# Designing a minibinder for an Effrenium voratum protein

Our target was the exodeoxyribonuclease X-like C-terminal domain-containing protein from Effrenium voratum.

Target sequence: MAMGKRAGAVRVAALCAMAWVLQDAFSMTVSFGKHRGKTMQELVEEDPGYCSWMLQTYREDKENCNPAFKAAAEYLLDQDDIDVEELEQVINFGKYKGQGFKQVMDEDPDYGQWVVGAAEESGNPNFRAFAEFAGEYLEKAEAQASA

Starting binder: DDEEERAELIEIIEQVMFLVRAYIKNPGFRANEPSYADELEAIKKDLEALVENFPEDASKAILLIDEALAAPDDPTELQSIINELDEIREALES

The two are predicted to dock like this:
């Protein structure tokens, strides 16, 4: 009885360690697209705009995502050390792809003004979200600059 | 498998069509032409990354962007370019 319990616990621990290793190998490596072969940590660090696009695509139609793509998006959502809300405020288009909304507005507010001018007609949710952020940023900046 | 890259290419083409259409329709958007041109040039780099798997479609999209940049004052030609981009998009979705 006691030996069976200890043997069972040892097997469970070994199986959990094996599952952890297999999960990390699968979850740590992108198996699709232009980033094939990168770890998920490398992907987040090297191309956060792509991560923003992945999360957007997953949220729009997660039931029709390719299984490997779906697993990668869900990996991002499940990591405690990945700030998903921050990733979703990363531009996924154009010349500032990969940069945060606030960073772009701090450094190039004229770009934000340009984006605001066409926001309602865009089919890209990320473009519209940045335009909304930019509009609020510019309104706040204008109020503060009241001379 | 290039299914995810196909979806990426479709979305890039849709973004180009949107930018050119906004450029035609919106005087404020046109007044900031350097932002428009810089945006399209950056998108060409994204398309270049897709040429390996989509040599005909990505290369044609790049050429159409160059044609749009060369004809900023010709809304009829810009609309024709949008229509050609839409044909590529439809073929990719078929």
């Amino acid at each position: 009885m006691a030996m069976g319990k200890r043997a069972g616990a040892v097997r469970v621990a070994a199986l959990c360690a094996m599952a952890w290793v297999l999960q990390d190998a699968f979850s740590m490596t992108v198996s699709f697209g232009k980033h094939r072969g990168k770890t998920m940590q490398e992907l987040v660090e090297e191309d956060p705009g792509y991560c923003s696009w992945m999360l957007q695509t997953y949220r729009e139609d997660k039931e029709n995502c390719n299984p490997a793509f779906k697993a990668a998006a869900e990996y991002l959502l499940d990591q405690d050390d990945i700030d998903v809300e921050e990733l979703e405020q990363v531009i996924n288009f154009g010349k500032y792809k990969g940069q945060g909304f606030k960073q772009v507005m701090d450094e190039d507010p004229d770009y934000g003004q340009w984006v605001v001018g066409a926001a309602e007609e865009s089919g890209n949710p990320n473009f519209r979200a940045f335009a909304e952020f930019a509009g609020e940023y510019l309104e706040k900046a204008e109020a503060q600059a009241s001379a | 498998d290039d299914e995810e890259e196909r979806a990426e290419l479709i979305e890039i083409i849709e973004q180009v069509m949107f930018l050119v259409r906004a450029y035609i329709k919106n005087p404020g958007f046109r007044a900031n032409e350097p932002s428009y041109a810089d945006e399209l040039e950056a998108i060409k780099k994204d398309l270049e990354a897709l040429v390996e798997n989509f040599p005909e479609d990505a290369s044609k999209a790049i050429l159409l962007i160059d044609e749009a940049l060369a004809a900023p004052d010709d809304p009829t030609e810009l609309q024709s370019i949008i229509n050609e981009l839409d044909e590529i998009r439809e073929a990719l979705e078929s």

Every structure and every effect on binding here came from computation, not from experiment.

## Design 1: Q15W

If Q15W was introduced into the starting binder, our first parent, binding was predicted to weaken greatly. Q15, in helix 1, had only grazed the target's F93, S122, N124 and F127. With tryptophan there, the binder had no reliable placement, perhaps because the large ring did not fit. We kept glutamine.

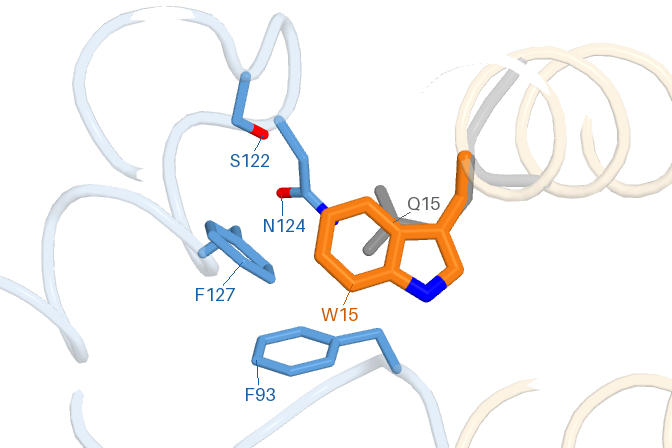
Q15W overlaid on the parent's pose near target F93, S122, N124 and F127, with the old side chain gray, the new one orange and target residues blue. Throughout, dashed lines are the polar contacts of just the one model drawn; the text goes by what most predictions agree on, which may be fewer bonds.

## Design 2: A7L

A7L seemed to enhance predicted affinity. In helix 1, alanine had made no consistent contact, whereas leucine just reached the target's W53 and T57. A longer nonpolar side chain probably suited the face of that tryptophan, even with so light a touch. This became the parent.

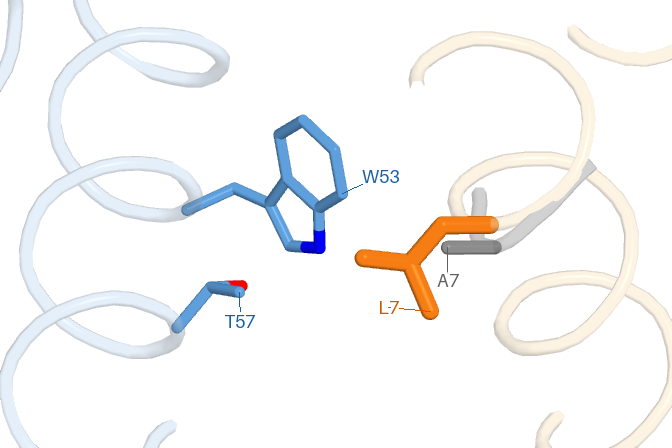
A7L beside target W53 and T57.

## Design 3: F18E

In the F18E variant, the modelled association with the target was far weaker than in the parent. F18, further along helix 1, had rested against the target's A118, E121, S122 and F127. Glutamate left no dependable pose. Presumably a charge was a poor substitute for an aromatic ring on this partly nonpolar patch, and F18 stayed.

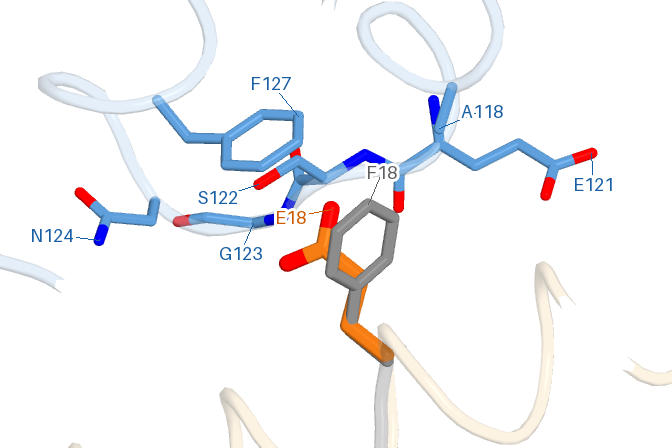
F18E overlaid on the parent's pose near target A118, E121, S122 and F127.

## Design 4: E39D

The computed verdict on E39D was sharply reduced binding. Look at what E39 had been doing from helix 3: it lay against the target's G94, Y111 and W114, and hydrogen-bonded to Y111 and the backbone of K95. Aspartate kept the charge, yet the binder's position became uncertain. Being one carbon shorter, it may have fallen short of those partners. We kept glutamate.

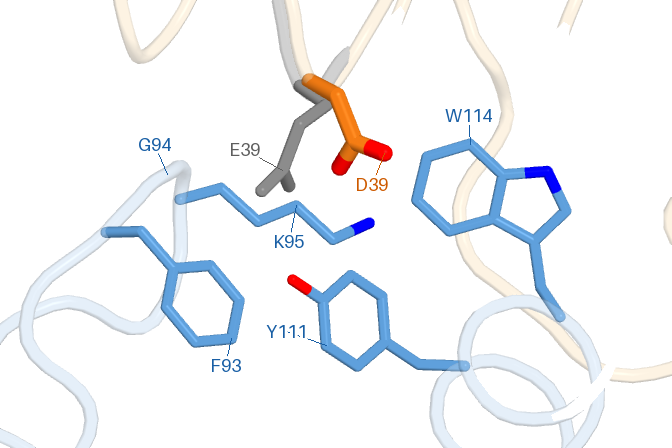
E39D overlaid on the parent's pose near target G94, K95, Y111 and W114.

## Design 5: F18K

Predicted binding after F18K was much reduced. You might have expected lysine to pair with the target's E121, but no trustworthy complex emerged. Both charges had now fared badly here, suggesting that the ring's packing against target A118 and F127 was what mattered. The parent stood.

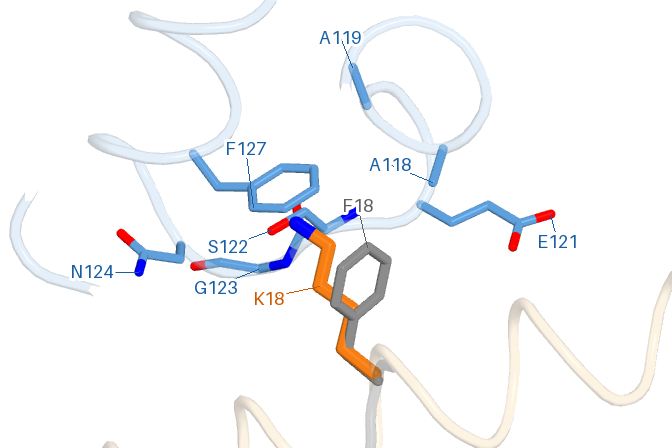
F18K overlaid on the parent's pose near target A118, E121, S122 and F127.

## Design 6: S35H

Note that S35H was expected to strengthen the complex. Serine, in helix 3, had touched only the target's W114. Histidine kept that contact, extended to D110 and Y111, and hydrogen-bonded to K95. Its flat, polar ring plausibly suited a spot where aromatic and charged residues met. The parent now carried A7L/S35H.

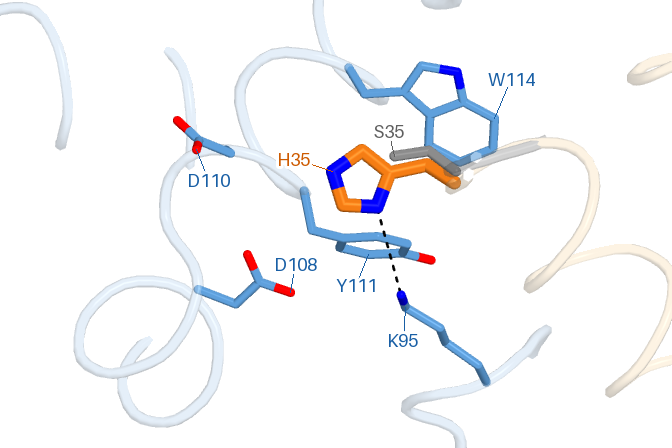
S35H among target K95, D110, Y111 and W114.

## Design 7: L7E

If L7E went into that parent, binding was predicted to fall steeply. Leucine had been leaning on the target's W53; glutamate found no lasting partner, although the binder's E5 gained contact with target K34. Remember that alanine had lacked a partner too, so the extra charge on an already acidic helix may have added to the cost. We retained leucine.

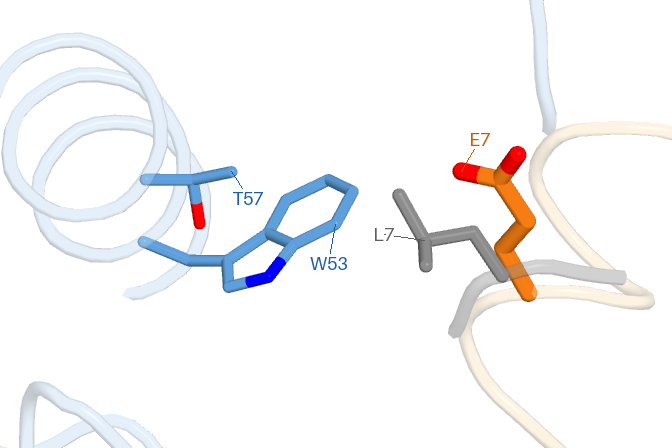
L7E near target W53 and T57.

## Design 8: E39F

E39F seemed to diminish predicted affinity severely, and no convincing pose remained. An aromatic ring might have looked like good company for the target's Y111 and W114. But phenylalanine could not make glutamate's hydrogen bonds to Y111 and the K95 backbone, which was a likely reason for the loss. E39 stayed.

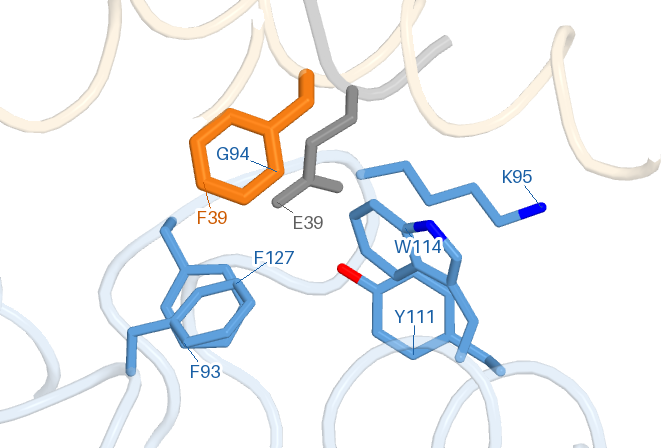
E39F near target G94, K95, Y111 and W114.

## Design 9: F18E

In the F18E variant, now built on A7L/S35H, modelled binding was weaker than in the parent. This time we had a pose to inspect. Glutamate touched the target's S122 and hydrogen-bonded to it and to the G123 backbone, but gave up phenylalanine's contacts with A118 and F127. The polar bonds apparently did not repay the lost packing, so we kept F18.

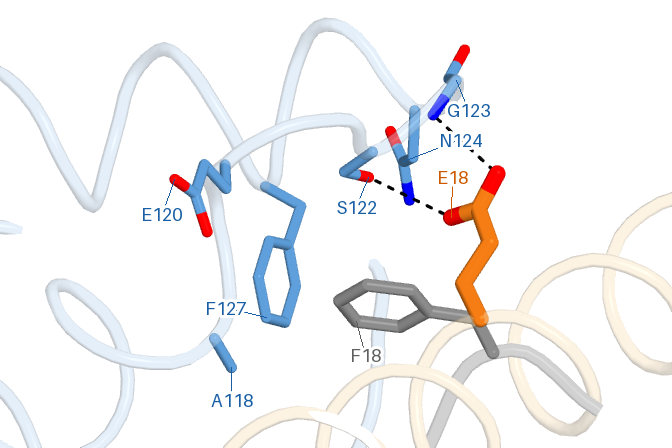
F18E near target A118, S122, G123 and F127.

## Design 10: E8Q

The computed verdict on E8Q was essentially unchanged binding. E8, in helix 1, had formed salt bridges with the target's K34 and K97. Neutral glutamine lost them and settled against W53. Either that packing compensated, or the salt bridges had been worth little, as is common near solvent. We stayed with the parent.

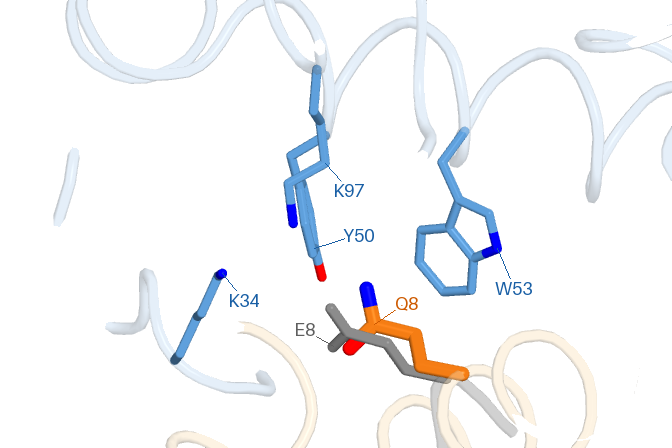
E8Q near target K34, W53 and K97.

## Design 11: Q15V

Predicted binding after Q15V was far poorer, with no secure placement on the target. So a smaller nonpolar residue had fared badly, just as a larger one had. Glutamine's faint contacts around target S122 and N124 did not explain this, though its polarity or flexibility may have mattered. Q15 remained.

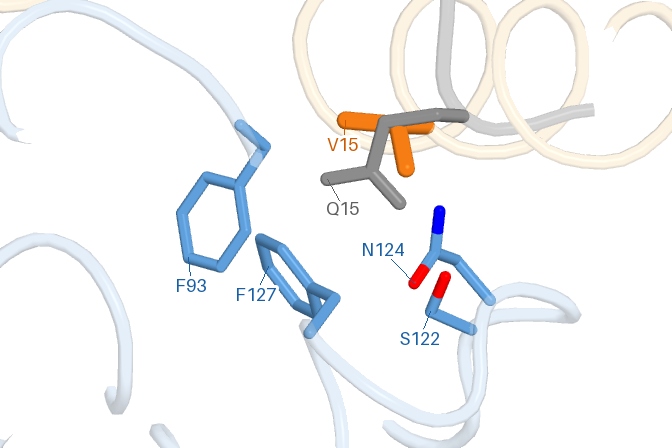
Q15V near target F93, S122, N124 and F127.

## Design 12: A42N

Note that A42N was expected to weaken the complex considerably. A42, a turn beyond E39 in helix 3, had sat against the target's K95. With asparagine, the binder had no well-defined pose. There may have been room for little more than a methyl group beside that loop, and asparagine is also a poorer helix former. We kept alanine.

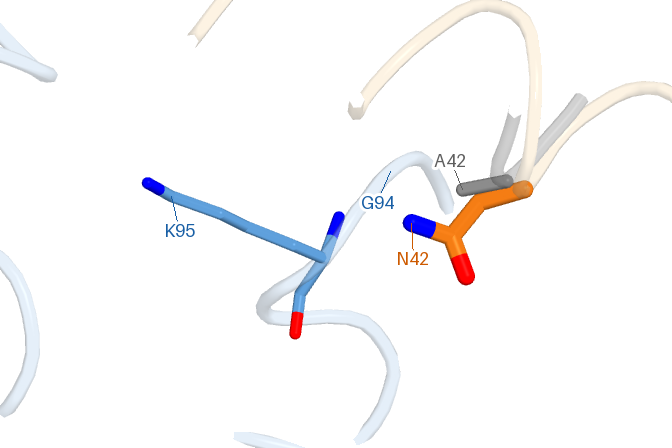
A42N beside target G94 and K95.

## Design 13: E39Q

If E39Q was introduced, binding was predicted to drop sharply. Glutamine offered glutamate's length without its charge, and again the pose was unreliable. Taken with aspartate, this suggested that the bonds to target Y111 and the K95 backbone needed both the reach and the carboxylate. The parent was unchanged.

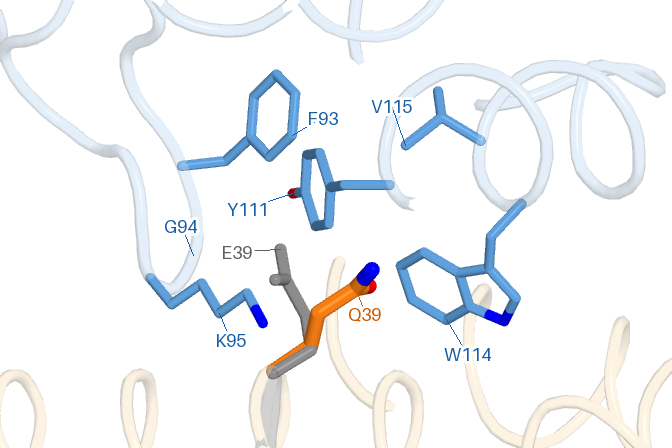
E39Q overlaid on the parent's pose near target G94, K95, Y111 and W114.

## Design 14: E4V

E4V seemed to raise predicted affinity. Near the start of helix 1, glutamate had lain against the target's F32, N66 and F69. Valine held those contacts and added W53, while the binder's neighboring E3 gained a hydrogen bond to N66. A compact nonpolar group probably suited this aromatic cluster better than a charge. The parent became E4V/A7L/S35H.

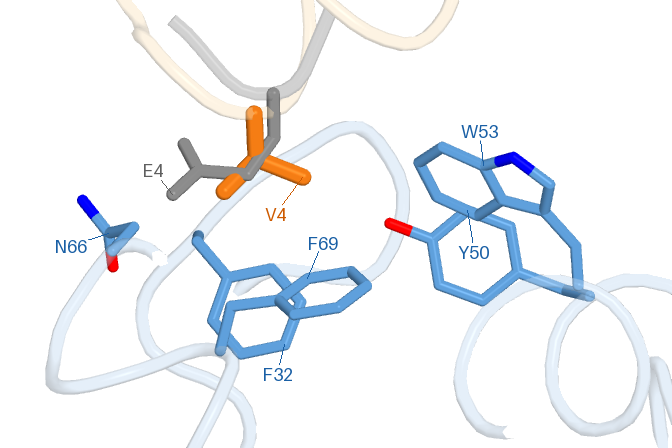
E4V among target F32, W53, N66 and F69.

## Design 15: N32Y

In the N32Y variant, modelled binding was about as strong as in the parent. The binder's N32, in the loop before helix 3, had touched the target's W114, while tyrosine made no persistent contact. That touch was apparently dispensable, and the added ring brought no benefit. We did not carry it forward.

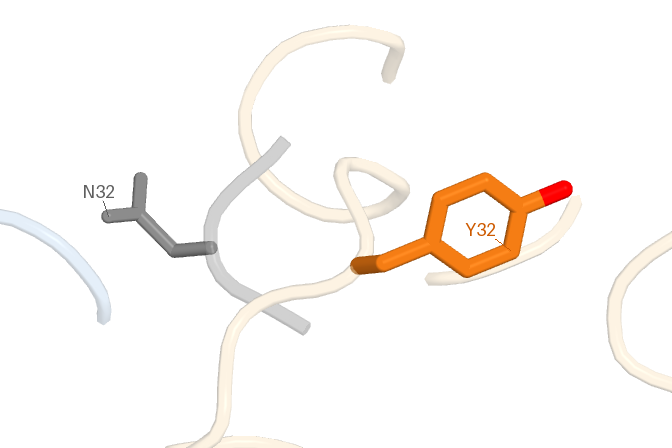
N32Y with the parent overlaid on the new pose and no target residue close enough to draw.

## Design 16: E39K

The computed verdict on E39K was greatly reduced binding, without a credible pose. Lysine reversed the charge beside the target's K95 and could not accept the hydrogen bonds that glutamate had. That fitted our inference that this site wanted a carboxylate at just the right distance. E39 stayed.

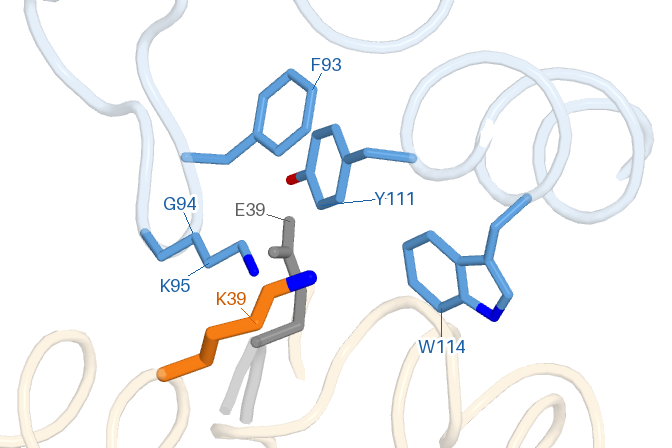
E39K near target G94, K95, Y111 and W114.

## Design 17: L7V

Predicted binding after L7V looked about the same. Valine only brushed the target's W53, where leucine had packed more fully. Set beside alanine and glutamate, this suggested that a modest nonpolar reach toward W53 was enough. We kept leucine.

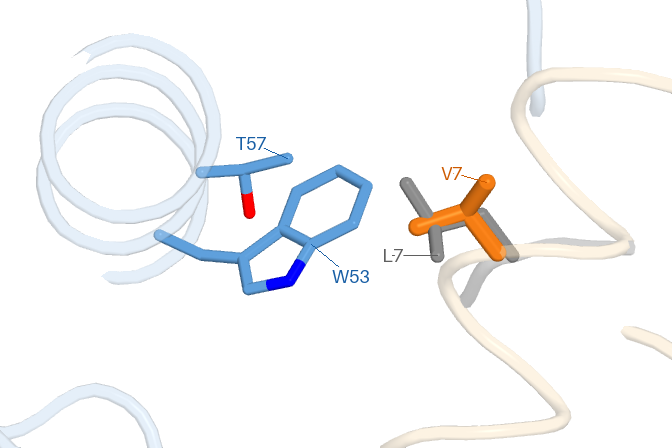
L7V near target W53 and T57.

## What the predictions favored

The best design overall was design 14, carrying E4V/A7L/S35H. It was predicted to bind far better than the starting binder, with a confidently modelled interface.

Final binder: DDEVERLELIEIIEQVMFLVRAYIKNPGFRANEPHYADELEAIKKDLEALVENFPEDASKAILLIDEALAAPDDPTELQSIINELDEIREALES

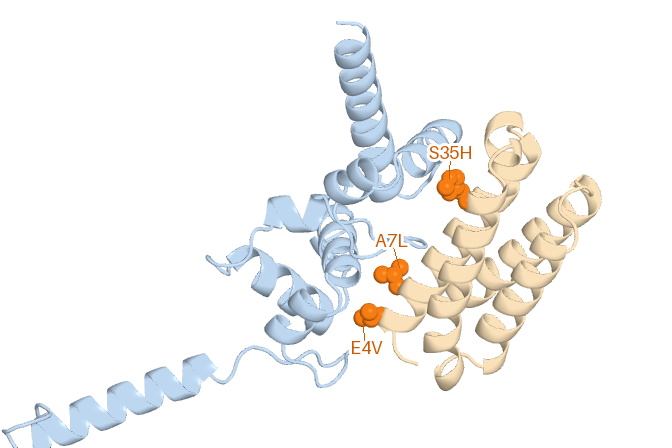
The final complex, with the target pale blue, the binder pale orange and side chains that differ from the start as orange spheres.

So what did this target want? Around its F32, W53 and F69, the predictions favored nonpolar side chains on binder helix 1: valine at 4, and leucine or valine at 7. Further along, they favored the aromatic F18 against target A118 and F127, and Q15 despite its light contacts.

On helix 3, they favored E39, bonded to target Y111 and the K95 backbone, with the small A42 close to that loop. They also favored histidine at 35 against target D110, Y111 and W114, although its hydrogen bond to K95 did not persist in the final model. The binder's L19, F29 and Y36 packed around target W114 too, and its D38 and D46 paired with target K95 and K97, but these positions went untested.

Binder positions 8 and 32 each tolerated the substitution tried. What the predictions argued against was glutamate at 4 or 7, either charge at 18, tryptophan or valine at 15, asparagine at 42, and every replacement tried for E39, however conservative.